# Reading a nanobody interface against a Legionella Fe(2+)-trafficking protein

The target was the probable Fe(2+)-trafficking protein from Legionella pneumophila: MSRTVFCCKLKQEAEGLEKQPFPGELGKKVFNEVSKQAWNMWLSHQTMLINEYRLNLIEARAREFLKEEMQKYFFGEGSEKPSGYKEIK

The starting binder was this 121-residue nanobody (VHH): EVQLVESGGGLVQPGGSLTLSCAASGSISNIDIMAWYRQAPGKKRELVAGIRVSGIAFYMDSVKGRFTISRDNAKNSVYLQMNSLRAEDTAVYYCTALSPGFLFDPHSFYWGQGTLVTVSS

Here is the predicted structure of the unmutated complex.
Amino acid sequence: MSRTVFCCKLKQEAEGLEKQPFPGELGKKVFNEVSKQAWNMWLSHQTMLINEYRLNLIEARAREFLKEEMQKYFFGEGSEKPSGYKEIK
Amino acid sequence: EVQLVESGGGLVQPGGSLTLSCAASGSISNIDIMAWYRQAPGKKRELVAGIRVSGIAFYMDSVKGRFTISRDNAKNSVYLQMNSLRAEDTAVYYCTALSPGFLFDPHSFYWGQGTLVTVSS
Repeated sequence: MSRTVFCCKLKQEAEGLEKQPFPGELGKKVFNEVSKQAWNMWLSHQTMLINEYRLNLIEARAREFLKEEMQKYFFGEGSEKPSGYKEIK
Repeated sequence: EVQLVESGGGLVQPGGSLTLSCAASGSISNIDIMAWYRQAPGKKRELVAGIRVSGIAFYMDSVKGRFTISRDNAKNSVYLQMNSLRAEDTAVYYCTALSPGFLFDPHSFYWGQGTLVTVSS
């Protein structure tokens, strides 16, 4: 049985992740507040960032950049790219 | 536990081609990105190309147009077609597989043993 969360990105109830995606307080927040669908949307966005900024994922700087972008993607305001405007469903 | 087995390395002349292969086995359900890294003598390991399970790929600038990464999800395998090889491409090439947690835990990178590519006259 899948679990349901109120997804902060989709602004609705949706299927949640099956397990906490990474350790720590941020991982708990994502597990509790981000749906499986929104997580997959972030993974697509992450790929765009890796490609556009030519990120070397071994480097801590690249991972820190992606961590910051993830937090903005799910929980931030005003820092999203224009294509990320809100839409009411 | 994920195990990665590379093959296809060797000695090749400048301008030549090689295809590298990497097969993943073990606990592979969480693997999203498979990628190739390389390490030349005296240099740090660097990303060459990566590909997501969706098929979307990314490349370092110096290999764009010469290398092509591809993935067979049914075989849990990734391939690197290397064309127009140059001396600066000489390195040990490592296959890697990444779980979504890699941002927070560098031990989320799974690595193969490496395969040597030497480009020399």

Numbering runs sequentially along each chain, without an antibody scheme. All structures and binding outcomes here were computed, and none was measured in an experiment.

The site combined hydrophobic patches with a partly polar helix face. In the starting model, the binder's CDR2 lay against target L43, Q46, T47, I50 and N51. Its CDR3 reached target F22, L26, L57 and the helical stretch from R63 to M70, while its framework packed around target I58 and formed a salt bridge to target R54. Each candidate was compared with the reference, meaning the best design up to that point.

## CDR3 and its hydrophobic contacts

The first candidate, L98M, left predicted affinity about the same. Binder L98 had only grazed target L57, and the longer methionine packed against it, but the closer contact brought no clear benefit. The starting design remained the reference.

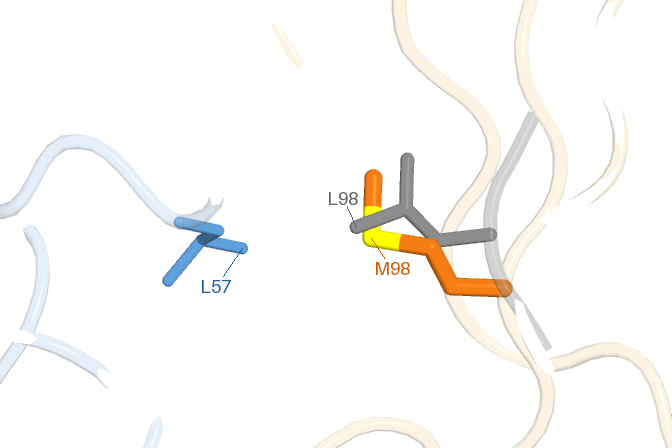
L98M is shown beside target L57, with the old side chain in gray, the new one in orange and the target in blue. Each close-up shows one of several predicted models, with close polar atoms joined by dashes; the text goes by what most predictions agree on, which may be fewer bonds.

With L103R, the modelled interaction got much weaker. The leucine had rested against target R63, L66 and K67, with a backbone hydrogen bond to K67. The variant could not be placed reliably, but a positive charge probably suited that spot poorly, given the two basic neighbours.

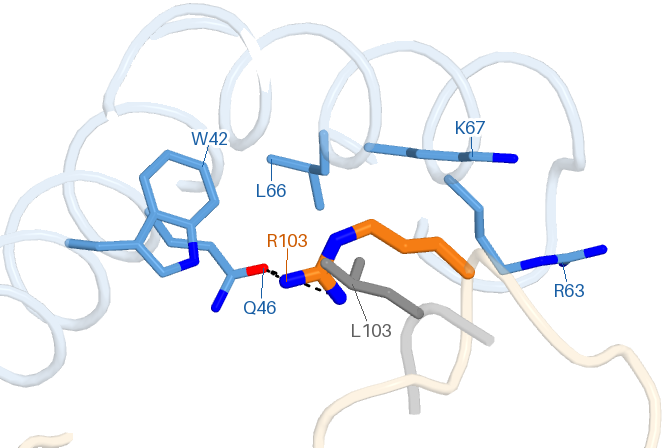
L103R is shown with target W42, Q46, R63, L66 and K67.

## The CDR loops around the L43 helix

R52N/G101S/F109I made no real difference to predicted affinity. Binder R52 had hydrogen-bonded to target Q46, T47 and the L43 backbone, whereas the asparagine only brushed the helix. Binder I109 loosened the contact with target L57, and S101 stayed peripheral. New contacts elsewhere, including a hydrogen bond from binder N30 to the target P21 backbone, may have compensated.

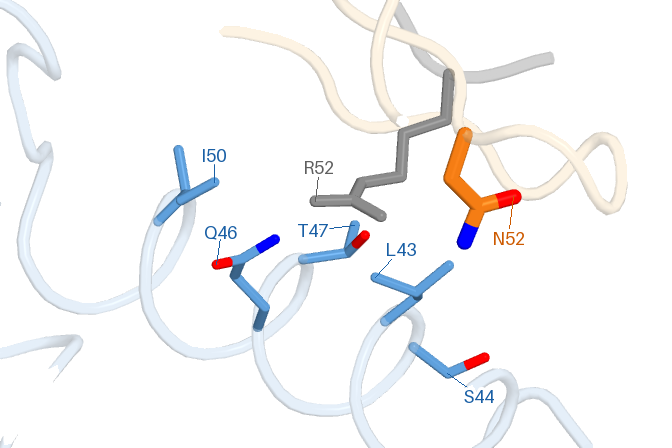
R52N is shown against target L43, S44, Q46, T47 and I50.

N30R/I33T was expected to hurt, and it gave no dependable bound structure. Binder N30 had been near target K19, and I33 near target Q46, I50 and L57. Charge repulsion at the former or lost hydrophobic character at the latter could have been responsible.

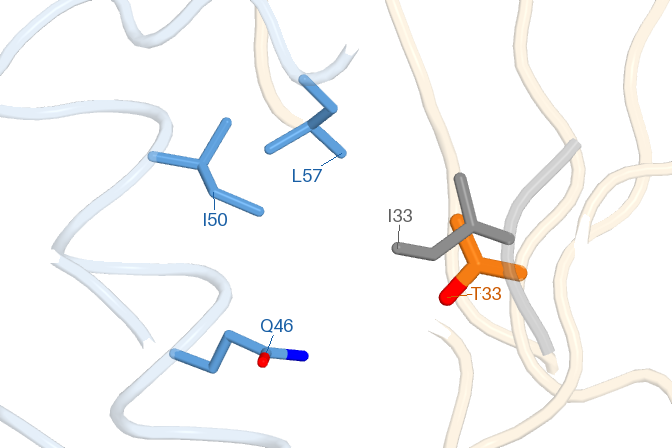
I33T is shown near target Q46, I50 and L57.

Predicted affinity decreased with I33V/R52Y/G101I. Of the replaced residues, only R52 had made substantial contacts, so its hydrogen bonds were a plausible loss. With simultaneous changes and an uncertain pose, though, the cause stayed open.

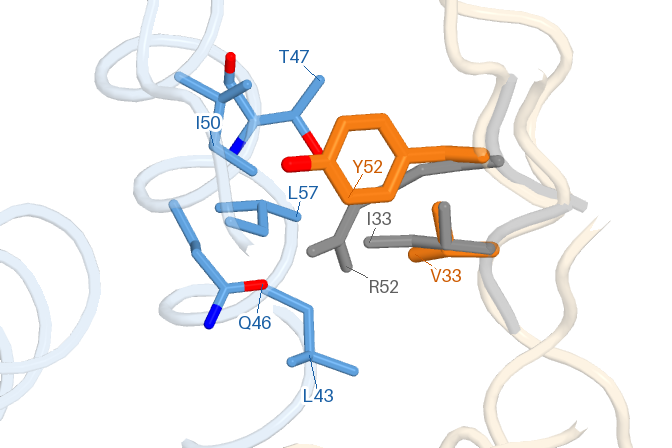
R52Y and I33V are laid onto the earlier design's pose, beside target L43, Q46, T47, I50 and L57.

R52L alone also weakened the modelled interaction. No trustworthy pose emerged, but a leucine side chain cannot hydrogen-bond to the target helix as the arginine had. This suggested that hydrophobic bulk was not enough at binder position 52.

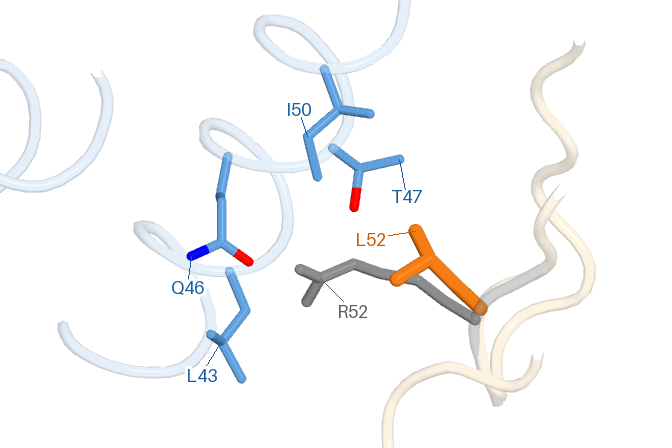
R52L is overlaid on the earlier design's pose, with target L43, Q46, T47 and I50.

I33L/P100E/G101D left the modelled interaction essentially unchanged. Binder E100 formed a salt bridge with target K19, where the proline had only skimmed target W39. Binder D101 packed against target F22, and L33 stayed marginal. The cost of stripping water from the new charges may have cancelled these gains, and the changes were not kept.

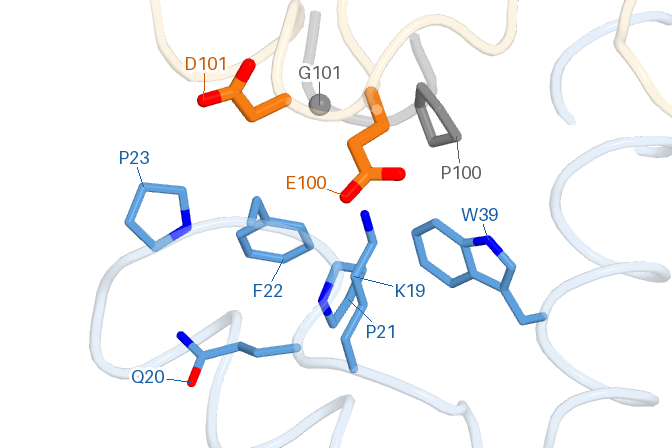
G101D and P100E are shown with target K19, Q20, P21, F22, P23 and W39.

For R52Q/F102H/P106D, predicted affinity decreased sharply. The candidate altered both the hydrogen-bonding arginine and binder F102, which had packed against target Q46 and L57; P106 had scarcely reached target R63. Its placement was unreliable, and no single change could be blamed.

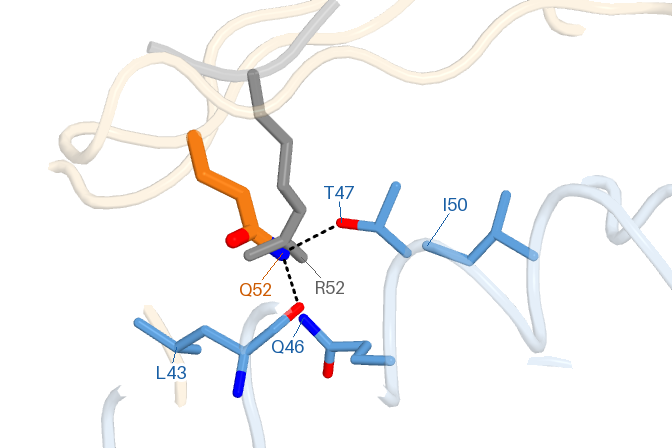
R52Q is shown facing target L43, Q46, T47 and I50.

D32L/R52M made the modelled interaction weaker, again without a settled pose. Binder D32 had only a faint contact with target L43, while methionine, like leucine, lacked the donors behind R52's hydrogen bonds. That fitted a polar preference at position 52 without isolating it.

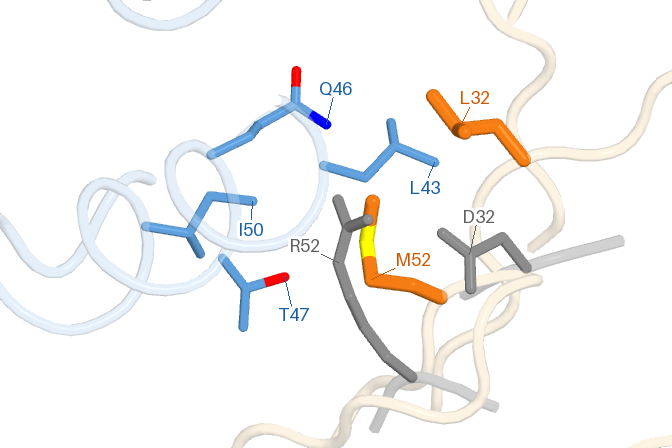
R52M and D32L are shown with target L43, Q46, T47 and I50.

D32E/I56N/G101S made the modelled interaction stronger and became the reference. Binder position 56 traded packing against target T47 for a hydrogen bond to target S44, a natural pairing of small polar groups. Binder S101 packed against target F22, which glycine had hardly reached, while E32 stayed at the edge of target L43. Binder Y59 also gained a backbone hydrogen bond to target N51, and binder K64 no longer sat near the like charge of target R54. Any of these could have contributed.

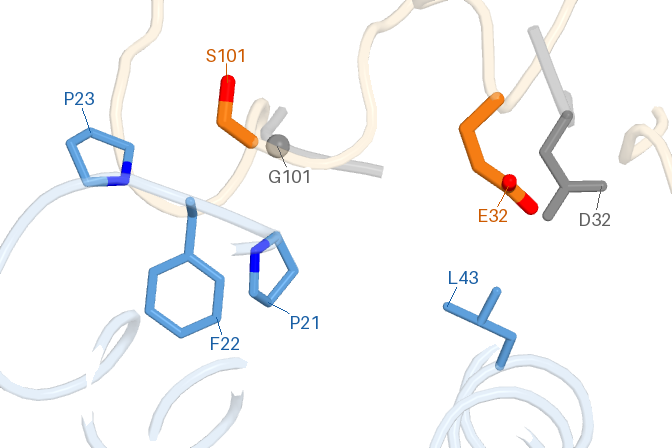
G101S and D32E are shown near target P21, F22, P23 and L43.

## CDR2 and the target's L57 loop

E32D/F58L/F109Y was expected to hurt considerably. Binder F58 had covered target T47 and I50, and F109 had lain against target L57 and I58. The variant's pose was uncertain, but since E32D merely restored the starting residue, losing the ring at 58 or adding a hydroxyl at 109 seemed likelier causes.

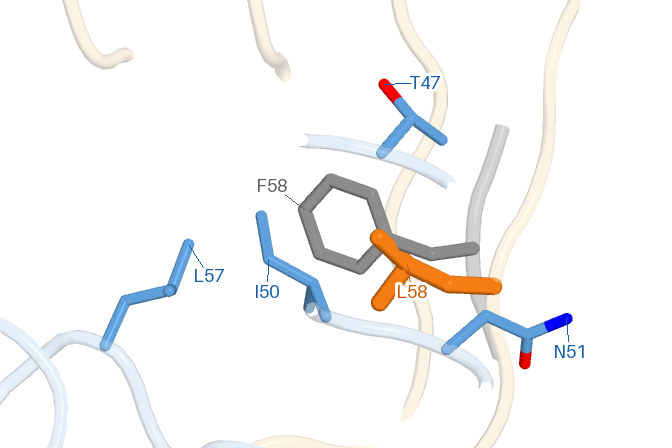
F58L is shown with target T47, I50, N51 and L57.

R52N, this time alone, increased predicted affinity and was carried forward. Asparagine gave up the hydrogen bond to target Q46 but kept those to target T47 and the L43 backbone. Binder E32, N56 and P100 gained packing against target L43, S44 and P21, respectively, although some other CDR3 contacts were lost. A compact polar residue may have let its neighbours settle closer. In the earlier triple change, N52 had not made these hydrogen bonds, so its surroundings apparently mattered.

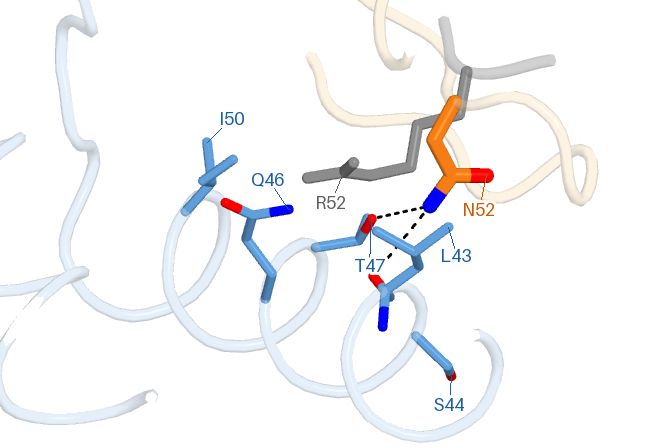
R52N is shown beside target L43, S44, Q46, T47 and I50.

L98M/F109I was expected to help, and both changes entered the reference. Binder position 98 still packed against target L57, I109 touched target L57 and I58 more lightly than the phenylalanine had, and binder F58 now reached L57 too. Repacking around that leucine was a plausible explanation. Both changes had appeared in neutral candidates before, so neither could take sole credit.

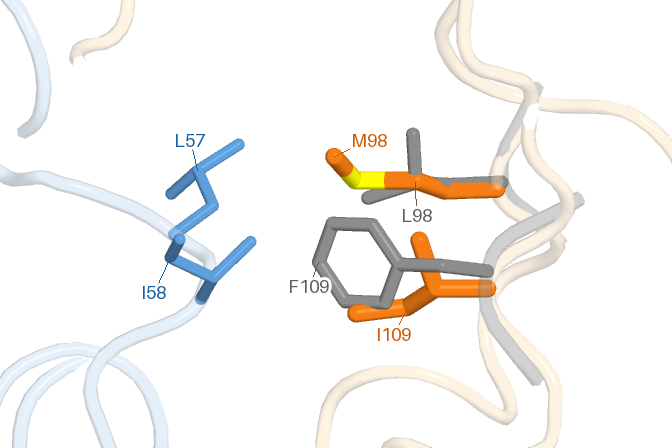
F109I and L98M are shown around target L57 and I58.

## CDR1, CDR3 and the rim of the site

Predicted affinity held steady with N30D, which was not adopted. Packing against target K19 became a salt bridge, but ion pairs near solvent often gain little over contact with water.

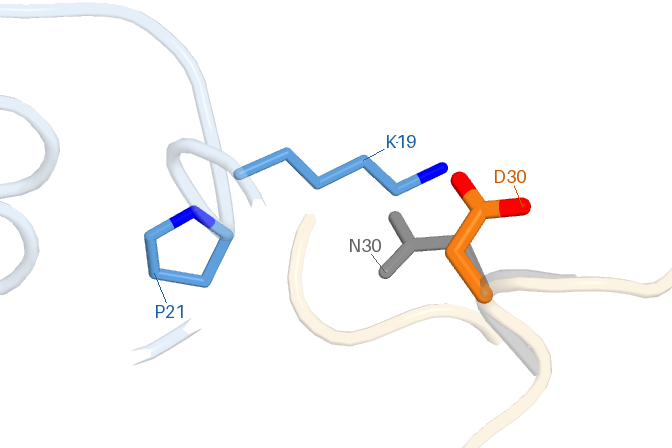
N30D is shown near target K19 and P21.

N30D/M98I/H107K weakened the modelled interaction greatly. The salt bridge formed again, but binder I98 scarcely reached target L57, and binder F58 lost its packing there. Position 107 made no lasting target contact as either residue. Because N30D alone had been neutral, a poor fit of the β-branched isoleucine was a reasonable suspect, though an indirect effect of H107K remained possible.

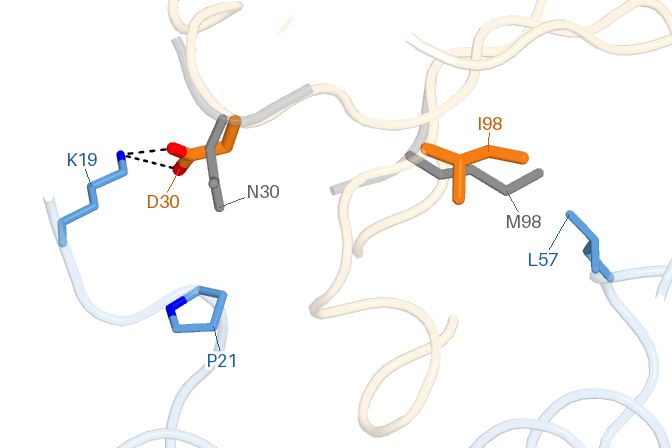
N30D and M98I are shown with target K19, P21 and L57.

F102L caused a large decrease in predicted affinity. Leucine still packed against target L57 and R63, but the backbone hydrogen bond to R63 disappeared. So did the contacts of binder S29 with target K19 and binder F58 with target L57. The larger, flat ring may have held CDR3 in a shape that leucine could not support.

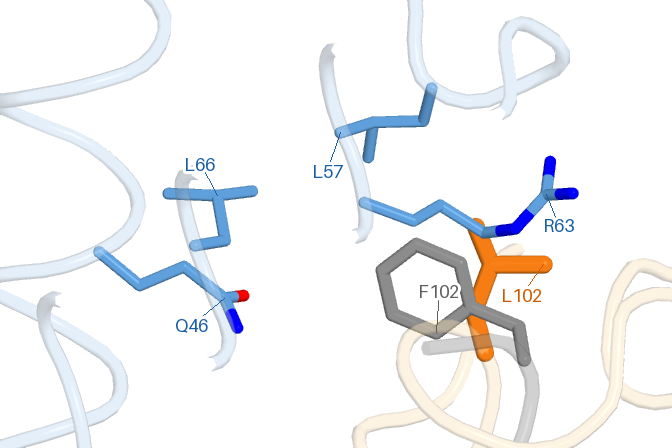
F102L is shown among target Q46, L57, R63 and L66.

S99T was expected to neither help nor hurt, and the reference stood. Neither side chain engaged the target consistently. Binder Y59 lost its backbone hydrogen bond to target N51 at no evident cost.

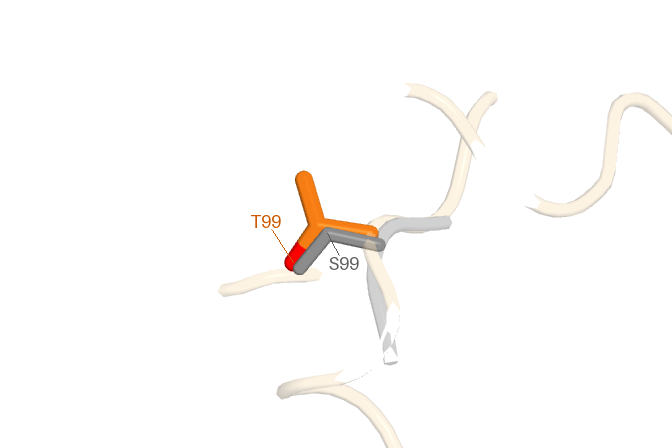
S99T is shown with no target residue close enough to draw.

With A57Y/P106Y, the modelled interaction stayed about as strong, and neither change was retained. Binder position 57 kept its backbone hydrogen bond to target N51, and Y106 packed against target R63 where proline had only grazed it. Contacts lost at binder S29, F58 and Y59 may have offset that gain.

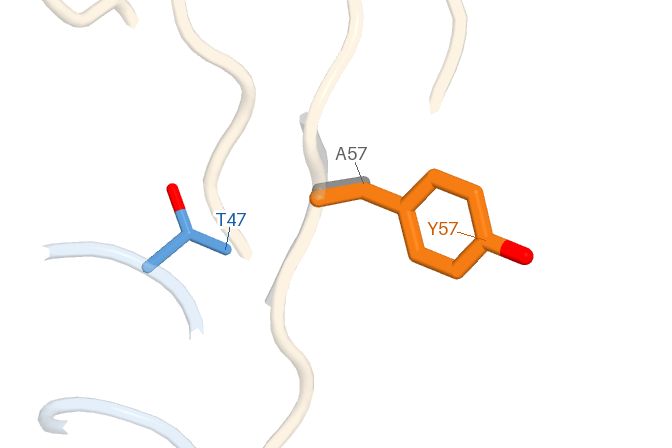
A57Y is shown next to target T47.

## The interface as a whole

The best design carried D32E/R52N/I56N/L98M/G101S/F109I, with a confidently modelled interface and much higher predicted affinity than the start.

Its sequence was: EVQLVESGGGLVQPGGSLTLSCAASGSISNIEIMAWYRQAPGKKRELVAGINVSGNAFYMDSVKGRFTISRDNAKNSVYLQMNSLRAEDTAVYYCTAMSPSFLFDPHSIYWGQGTLVTVSS

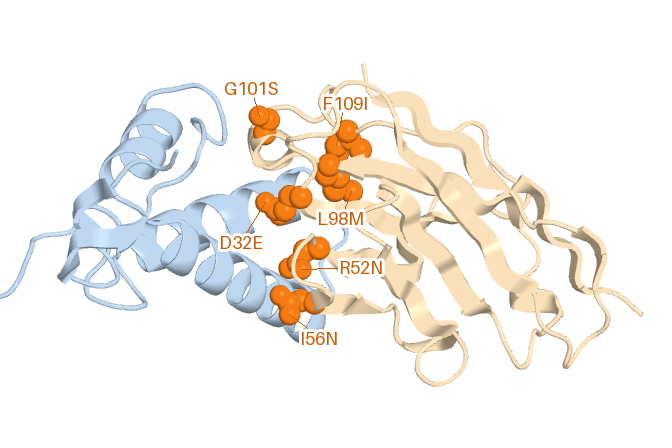
The final complex is shown with the target in pale blue, the binder in pale orange and the side chains that differ from the start as orange spheres.

The predictions favored a hydrophobic CDR3 tip, with the binder's aromatic F102 against target L57 and R63, and its L103 beside target L66 and K67. Binder F104 covered target F22 and L26, although it was never varied. Neither were the framework contacts of binder Y37 and W111 with target I58, or binder D61 with target R54.

Around target L57, the favored binder combination was F58, a flexible M98 and a compact I109. Along the target helix from L43 to T47, it was small polar side chains, with direct support for binder N52 and only shared support for binder N56.

The models argued against a purely hydrophobic residue at binder position 52, a positive charge at 103 and loss of the phenyl ring at 102. Added salt bridges to target K19 brought no predicted gain.